Client: The target is a UspA domain-containing protein from Flavobacterium: MKIILATDGSPFSLAMIKEFASRPLPSNTTVKIISVYEGTNLMNLAPMGVLTEHYDNEEINSSKFADNAVAEALKIIRNKKPELSIVTSIIEGVAKTVIVEEAEKFDADLIVLGSHGYGMIDRFLLGSVSQSVALHANCSVEIVRNKTE

The starting minibinder has 63 residues: MSIKEWLRMLAKMTAEEFVEKYENEPGVKELREQLEEVQKKGVEVLHRVLENGSILIIFILKR

Backbone model:
């Protein structure tokens, strides 16, 4: 079984990771842990490299947050499942698009993600990313909603 | 065991059963609205409420 596990390091993603790590998995499961980070929109800065230094620093910080999110997810899962086959990646782009694309490239059977990202209001059970992934994925999707959020 | 069978074992109730049982919980009414378009695409929606109160929402492709 091939699983995409998408995390942004938010409390919702962390709760999802902890729940995922605690359940039994099918035999021969491979998990790809991904985090998607947004870079500066180059089309808005396309007229010459104005603020290029500032842009580079912002993208580097965003990619470091994504690295940390994946590393934390890996640590939690490996602690519970020391022999699970896991690969990791961070990808620049729009989360709702990238998650579906990575699932297709990986030939995933399942996408697992948290219900919301950073700063989301607890009023709705699904955030925009999770709702879009459920709508557009070509495989099964599981969304974990933590009560604390 | 197929992937779909495994996902059904993970879930404990249908979307209809979930809404009926938890109608008064915050966000459940809005969830029905958020999922309407997804369900029209032939996706089976199942739920599980964990002991800590967390909710699994599972979308199984029928096609």
């Amino acid at each position: 079984m091939k699983i995409i596990l998408a995390t942004d390091g938010s409390p919702f993603s962390l709760a999802m990771i902890k729940e995922f790590a605690s359940r039994p998995l099918p035999s021969n499961t491979t998990v790809k842990i991904i985090s998607v980070y947004e870079g500066t929109n180059l089309m808005n800065l396309a007229p010459m490299g104005v603020l290029t230094e500032h842009y580079d620093n912002e993208e580097i910080n965003s990619s470091k947050f994504a690295d940390n999110a994946v590393a934390e997810a890996l640590k939690i899962i490996r602690n519970k499942k020391p022999e699970l086959s896991i690969v990791t990646s961070i990808i620049e782009g729009v989360a709702k698009t990238v998650i579906v694309e990575e699932a297709e490239k990986f030939d995933a059977d399942l996408i697992v993600l948290g219900s919301h990202g950073y700063g989301m209001i607890d009023r709705f059970l699904l955030g925009s990313v999770s709702q879009s992934v459920a709508l557009h994925a070509n495989c099964s999707v599981e969304i974990v909603r933590n009560k604390t959020e | 065991m197929s992937i779909k069978e495994w996902l059904r074992m993970l879930a404990k109730m249908t979307a209809e059963e979930f809404v009926e049982k938890y109608e008064n919980e915050p966000g459940v009414k809005e969830l029905r609205e958020q999922l309407e378009e997804v369900q029209k695409k032939g996706v089976e929606v199942l739920h599980r409420v964990l002991e800590n109160g967390s909710i699994l929402i599972i979308f199984i492709l029928k096609r």

Where does it sit?

Consultant: Its third strand pairs with the target strand running from Val141 to Arg145. Its first helix covers target Met1, Arg23, Leu25, Pro26 and Leu110, while its third helix meets the target's hydrophobic Phe124 to Leu126 loop and the helix bearing Gln131 and Leu135. All structures and outcomes here are computed, with no experimental check.

Client: What happens with glycine in place of Glu30 and methionine in place of Ile58 in the binder?

Consultant: Predicted binding is weaker, so the starting design remains the current lead. Glu30, in the third helix, lies against target Phe124, and Ile58, on the pairing strand, grazes target Val141 and Glu142. The variant cannot be placed reliably, so its contacts are unknown. Glycine may destabilize the helix.

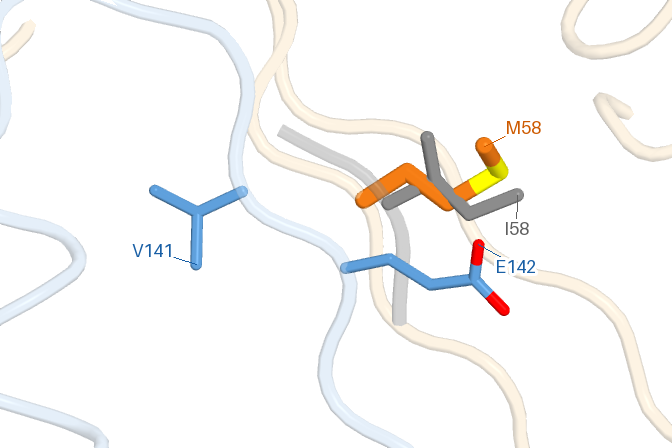
Methionine in place of Ile58 near target Val141 and Glu142, with the old side chain gray, the new one orange and target residues blue. Each close-up shows one of several predicted models, with close polar atoms joined by dashes; some don't hold up in repeat predictions, and the text doesn't count them.

Client: And tyrosine in place of Val28, with threonine in place of Leu61?

Consultant: The prediction is about level, and neither is kept. Val28 skims target Leu125, whereas tyrosine finds no lasting partner. At the strand's end, Thr61 keeps target Cys139 and trades Asn138 for Ser140, where it makes a backbone hydrogen bond, perhaps offsetting the losses.

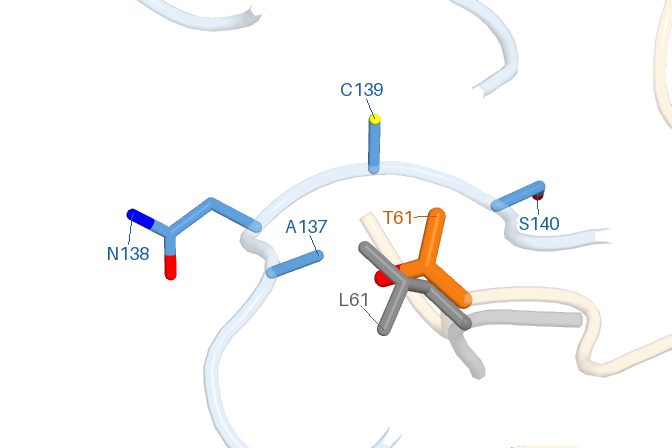
Threonine in place of Leu61, beside target Asn138, Cys139 and Ser140.

Client: How about glutamate in place of Ser54 and tyrosine in place of Ile60?

Consultant: This variant underperforms in silico. Both sit on the pairing strand. Glu54 touches target Asn146 but lacks serine's hydrogen bond to it, a possible cost. Position 60 hardly reaches target Ser140 with either side chain.

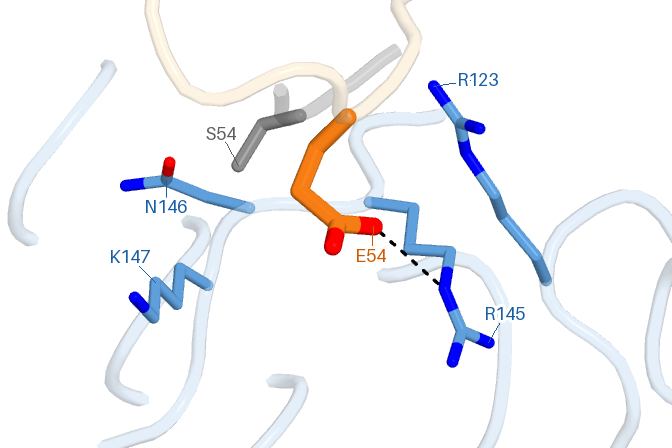
Glutamate in place of Ser54, near target Arg145, Asn146 and Lys147.

Client: What about lysine in place of Gln34 and asparagine in place of His47?

Consultant: Predicted affinity is essentially unchanged, and the current lead stays. Gln34, in the third helix, hydrogen-bonds to the backbone of target Leu126; lysine only brushes target Gln131 and Leu135. The binder shifts, and its Arg48 gains a salt bridge to target Glu19, which may compensate. Position 47 stays off the interface.

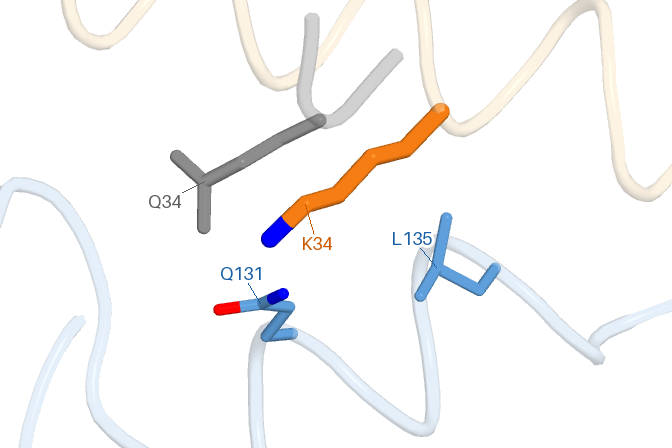
Lysine in place of Gln34 near target Gln131 and Leu135, with the old binder overlaid on the new pose.

Client: And tyrosine in place of Trp6, with threonine in place of Ser54?

Consultant: Predicted binding is far stronger, and this becomes the current lead. In the first helix, Tyr6 preserves tryptophan's packing against target Met1, Leu25 and Pro26 and adds a hydrogen bond to the backbone of target Pro24. Thr54 loses serine's bond to target Asn146. A ring tipped with a hydroxyl plausibly suits this hydrophobic patch edged by exposed backbone, though the two substitutions are not separated.

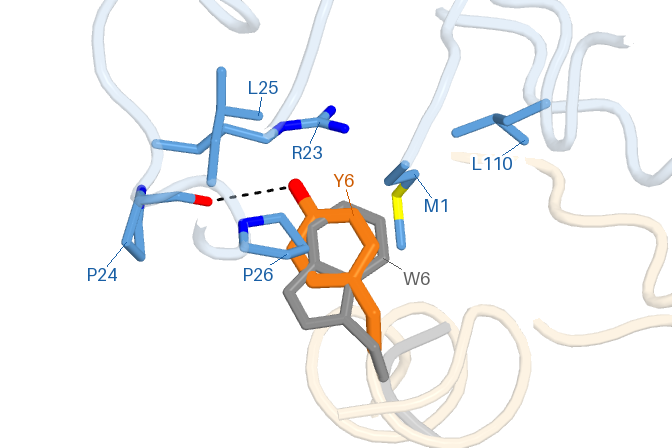
Tyrosine in place of Trp6, among target Met1, Pro24, Leu25 and Pro26.

Client: From there, what do isoleucine in place of Leu31 and tyrosine in place of Ile60 do?

Consultant: The modelled interaction gets weaker. Leu31 spans target Leu125 and Leu126, but isoleucine here reaches only Leu125, and Tyr60 remains marginal. Branching next to the backbone may fit the third helix less well.

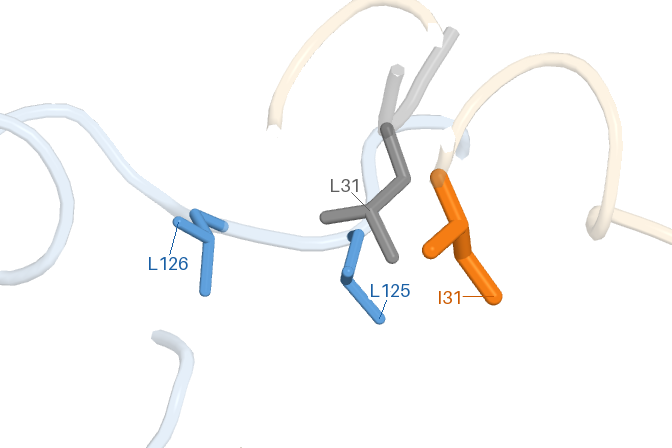
Isoleucine in place of Leu31, beside target Leu125 and Leu126.

Client: How do histidine in place of Phe18 and arginine in place of Glu25 fare?

Consultant: They come out far behind in the prediction. Glu25, in a binder loop, forms a salt bridge with target Lys147; positively charged arginine cannot, and rests on target Leu125 instead. Position 18 has no stable target contact either way, though histidine could disturb the binder's own packing.

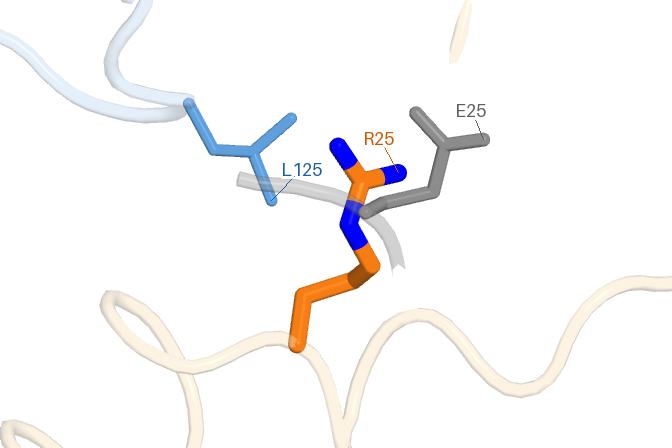
Arginine in place of Glu25 near target Leu125, with the old binder overlaid on the new pose.

Client: What about glycine in place of Leu10 and serine in place of Glu37?

Consultant: Predicted affinity falls. Ser37 gains a hydrogen bond to target Gln131, where glutamate merely skims target Leu135. Glycine, however, removes Leu10's contact with target Arg23 and may loosen the first helix.

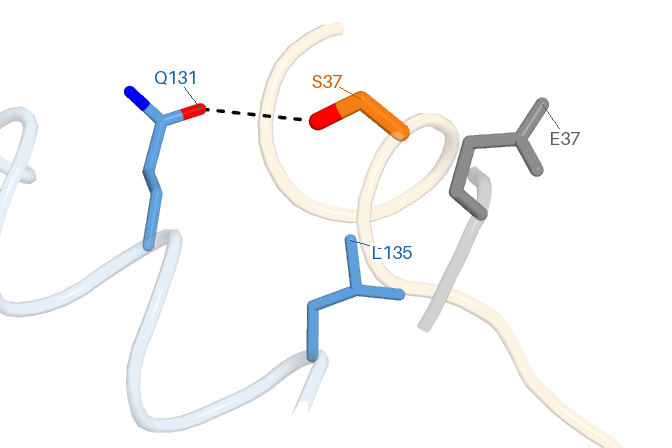
Serine in place of Glu37, near target Gln131 and Leu135.

Client: And aspartate in place of Ser2, with methionine in place of Leu7?

Consultant: That pair underperforms in silico. Position 2 still grazes target Met1, and position 7 still sits against target Leu110, so the contacts do not explain the decline.

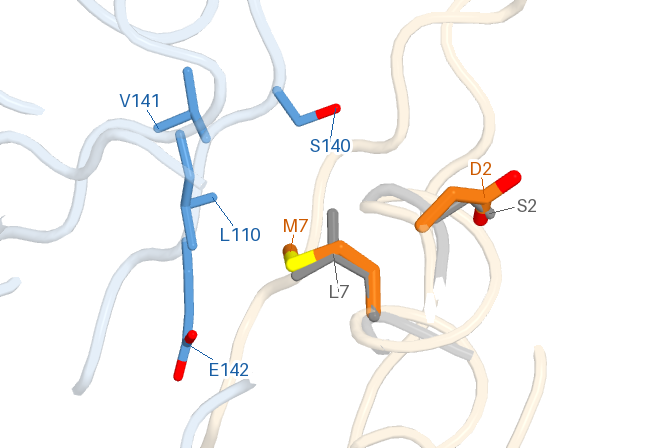
Methionine in place of Leu7 and aspartate in place of Ser2, with target Leu110 and Ser140 to Glu142.

Client: What follows from lysine in place of Glu25 and valine in place of Ile55?

Consultant: Predicted binding is weaker. Val55 keeps the backbone pairing with target Arg145. Lys25 gives up the salt bridge to target Lys147 and leans on target Phe124, making the charge reversal the likelier cause.

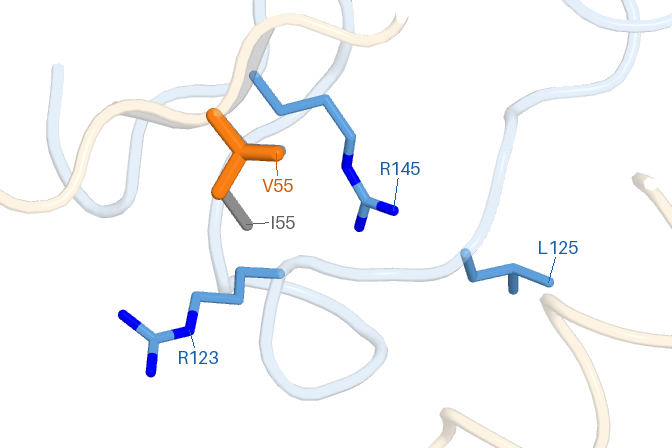
Valine in place of Ile55, near target Arg123, Leu125 and Arg145.

Client: How about tryptophan in place of Tyr6 and asparagine in place of Leu56?

Consultant: The modelled interaction gets much weaker. Tryptophan covers the same patch but loses the hydrogen bond to target Pro24. On the strand, Asn56 still touches target Val144 and adds a bond to target Glu142, yet a polar group may be a poor neighbor for valine. Either substitution could contribute.

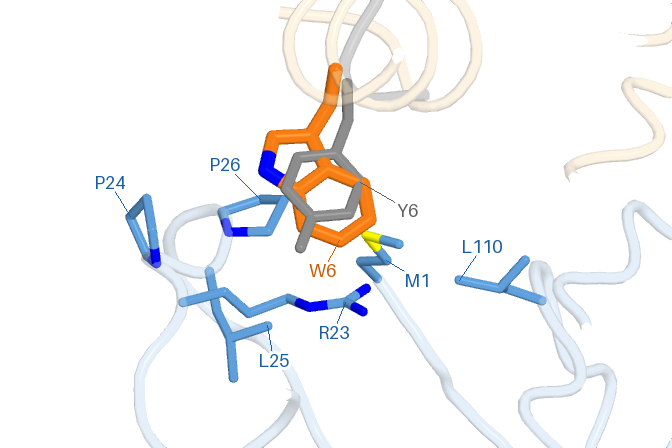
Tryptophan in place of Tyr6, among target Met1 and Arg23 to Pro26.

Client: And methionine in place of Leu10, with asparagine in place of Glu25?

Consultant: Predicted affinity falls sharply. Methionine lies against target Arg23 as leucine does. Neutral Asn25 meets target Phe124 and forfeits the salt bridge to target Lys147, suggesting that simply removing the charge is costly in this design.

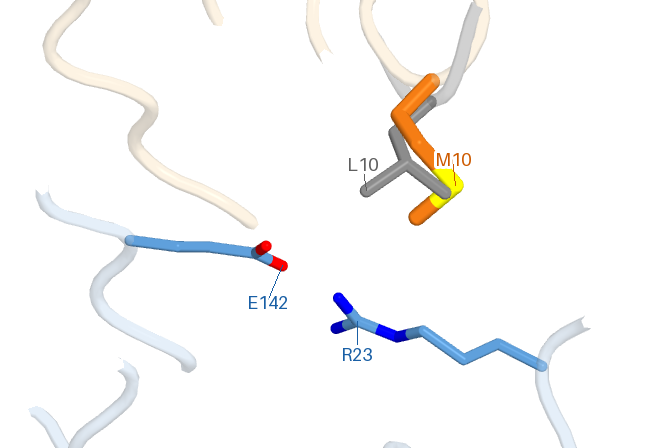
Methionine in place of Leu10, beside target Arg23 and Glu142.

Client: What about aspartate in place of Thr54 and valine in place of Leu61?

Consultant: This variant comes out far behind in the prediction. At one end of the strand, Asp54 gains hydrogen bonds to target Asn146 and Lys147; at the other, the shorter Val61 loses target Asn138. Binder Glu30 and Gln34 also leave target Phe124. Lost packing may outweigh the new bonds.

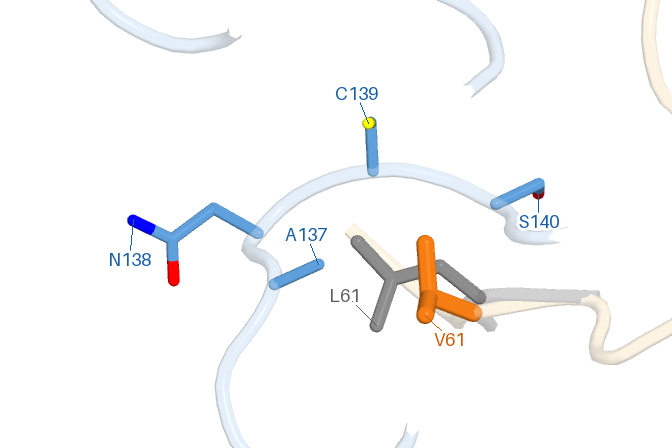
Valine in place of Leu61, beside target Ala137 to Ser140.

Client: Suppose tryptophan in place of Tyr6 comes with phenylalanine in place of Leu35?

Consultant: Predicted binding is much weaker. Phe35, like leucine, scarcely reaches target Leu126, while Trp6 again lacks the bond to target Pro24. Both variants restoring tryptophan do badly, which points toward tyrosine's hydroxyl, although each carries another substitution.

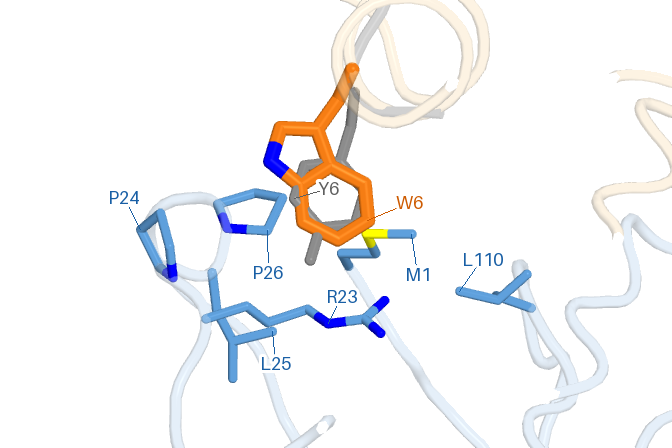
Tryptophan in place of Tyr6, with target Met1, Arg23 to Pro26, and Leu110.

Client: How do aspartate in place of Glu25 and lysine in place of Val28 compare?

Consultant: They underperform by a wide margin in silico. Aspartate keeps the negative charge but loses target Lys147, presumably because it is too short. Lys28 gives up valine's light touch on target Leu125, and binder Leu31 and Ile57 both lose target Leu126.

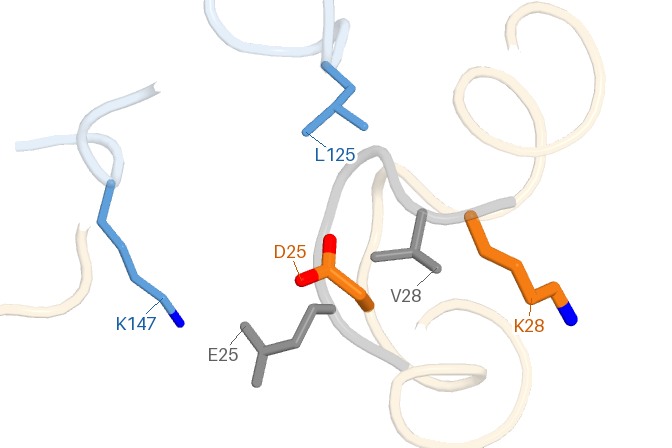
Aspartate in place of Glu25 and lysine in place of Val28, with target Leu125 and Lys147.

Client: And isoleucine in place of Tyr6, with glutamine in place of Leu7?

Consultant: Predicted affinity falls steeply, and no dependable binding arrangement emerges. The first helix loses both its ring against target Met1, Leu25 and Pro26 and its leucine against target Leu110. Together these probably form a hydrophobic anchor.

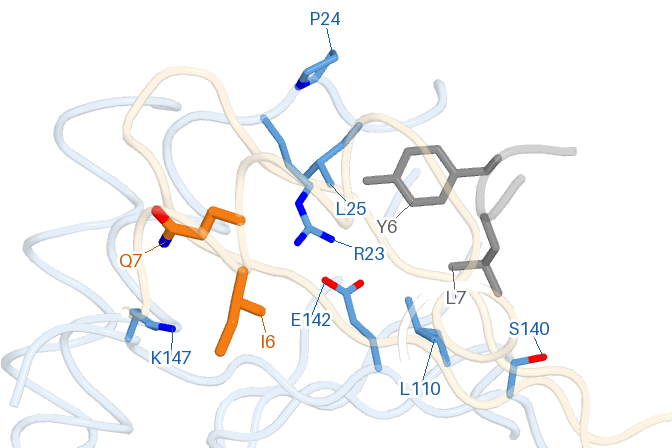
Isoleucine in place of Tyr6 and glutamine in place of Leu7, overlaid on the earlier pose near target Pro24, Leu25 and Leu110.

Client: What about isoleucine in place of Leu31 and glutamate in place of Gln34?

Consultant: The modelled interaction gets far weaker. Ile31 retains target Leu125 and Leu126 this time, but Glu34 only grazes target Gln131. Glutamate lacks the amide that can donate a hydrogen bond to the backbone of target Leu126. That may matter, though the Lys34 variant loses the same bond and holds level in a shifted pose.

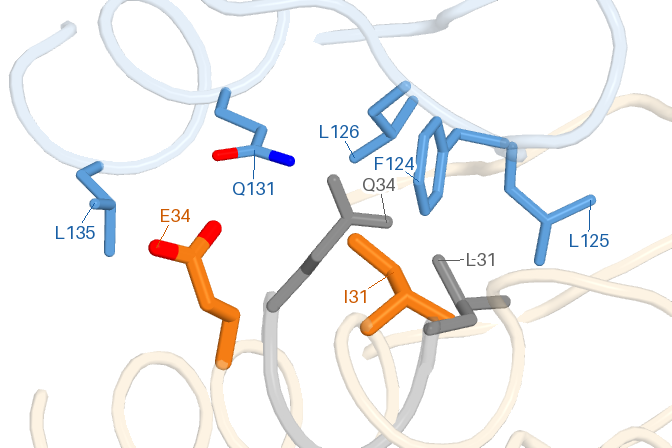
Glutamate in place of Gln34 and isoleucine in place of Leu31, near target Phe124 to Leu126 and Gln131.

Client: And isoleucine in place of Val38, with tyrosine in place of Ile57?

Consultant: This comes out ahead in the prediction and becomes the current lead. Ile38 keeps valine's contacts with target Ala134 and Leu135. Tyr57 retains the strand pairing and target Leu126, adds packing against target Ile143 and Arg145, and hydrogen-bonds to the backbone of target Phe124. Binder Phe18, Tyr22 and Glu25 gather around that phenylalanine, while binder Leu31 leaves target Leu125 and Leu126. Tyrosine's reach may drive the gain, but Ile38 could share the credit.

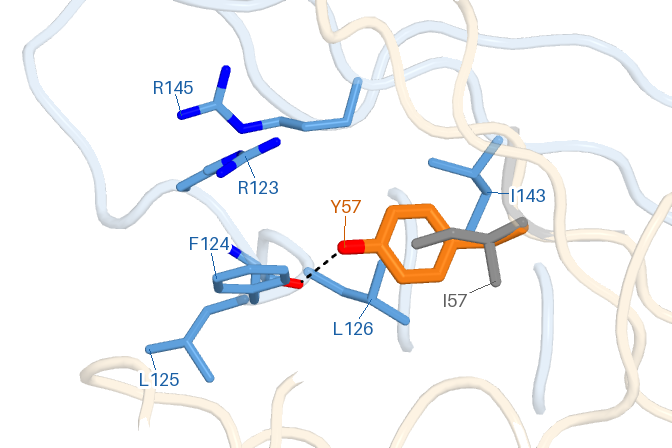
Tyrosine in place of Ile57, among target Phe124, Leu126, Ile143 and Arg145.

Client: What do arginine in place of Leu10 and lysine in place of Glu20 do?

Consultant: The variant outperforms the current lead in silico, and both are kept. Arg10 still lies along target Arg23 and adds salt bridges to target Glu19 and Glu142, which plausibly outweigh the repulsion between the arginines. Lys20, in the second helix, has no persistent target contact, so its contribution is unclear.

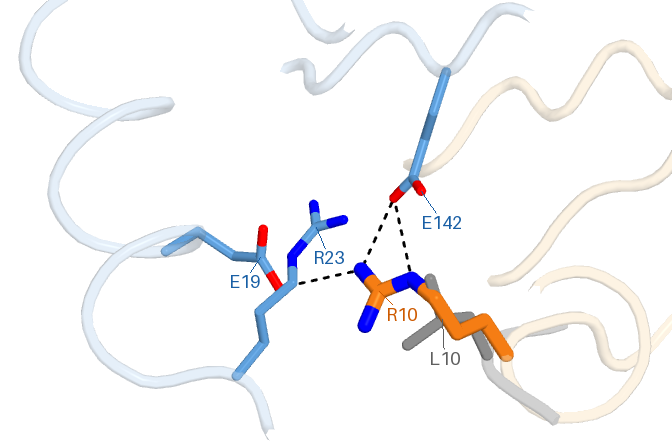
Arginine in place of Leu10, near target Glu19, Arg23 and Glu142.

Client: Which design is best overall?

Consultant: That one, with far stronger predicted binding than the start. It carries Tyr6, Arg10, Lys20, Ile38, Thr54 and Tyr57: MSIKEYLRMRAKMTAEEFVKKYENEPGVKELREQLEEIQKKGVEVLHRVLENGTILYIFILKR

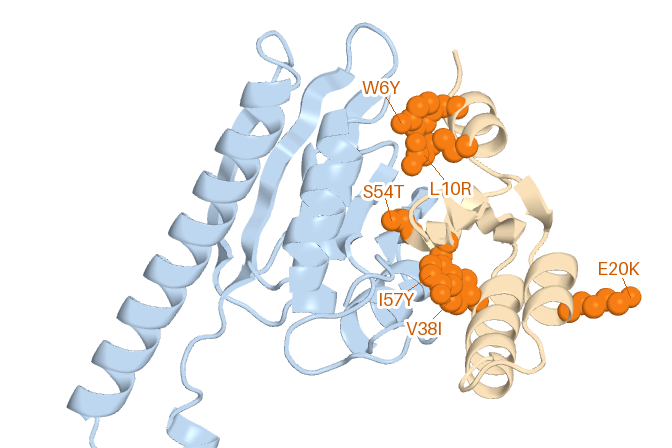
The whole final complex, with the target pale blue, the binder pale orange and side chains that differ from the start as orange spheres.

Client: So what does this target want from a binder?

Consultant: The predictions favor a strand whose positions 55, 57 and 59 pair with target Arg145, Ile143 and Val141, with helices covering the hydrophobic patches on either side. They favor tyrosine at binder positions 6 and 57, where it both packs and bonds to target backbone, leucine at 7, and arginine at 10 reaching target Glu19 and Glu142. Binder Phe18, Tyr22, Val28 and Leu31 supply a hydrophobic surround for target Phe124, Ile38 covers target Ala134 and Leu135, and binder Gln34 and Lys41 donate hydrogen bonds to nearby target backbone.

They disfavor variants with glycine in the contacting helices, a first helix stripped of its ring and leucine, or isoleucine at 31. Every variant replacing binder Glu25 also falls behind, although in the best design it rests on target Phe124 without the salt bridge. Since the substitutions come in pairs, these preferences are inferences. Overall, the predictions favor new polar contacts where the side chain also keeps its hydrophobic packing.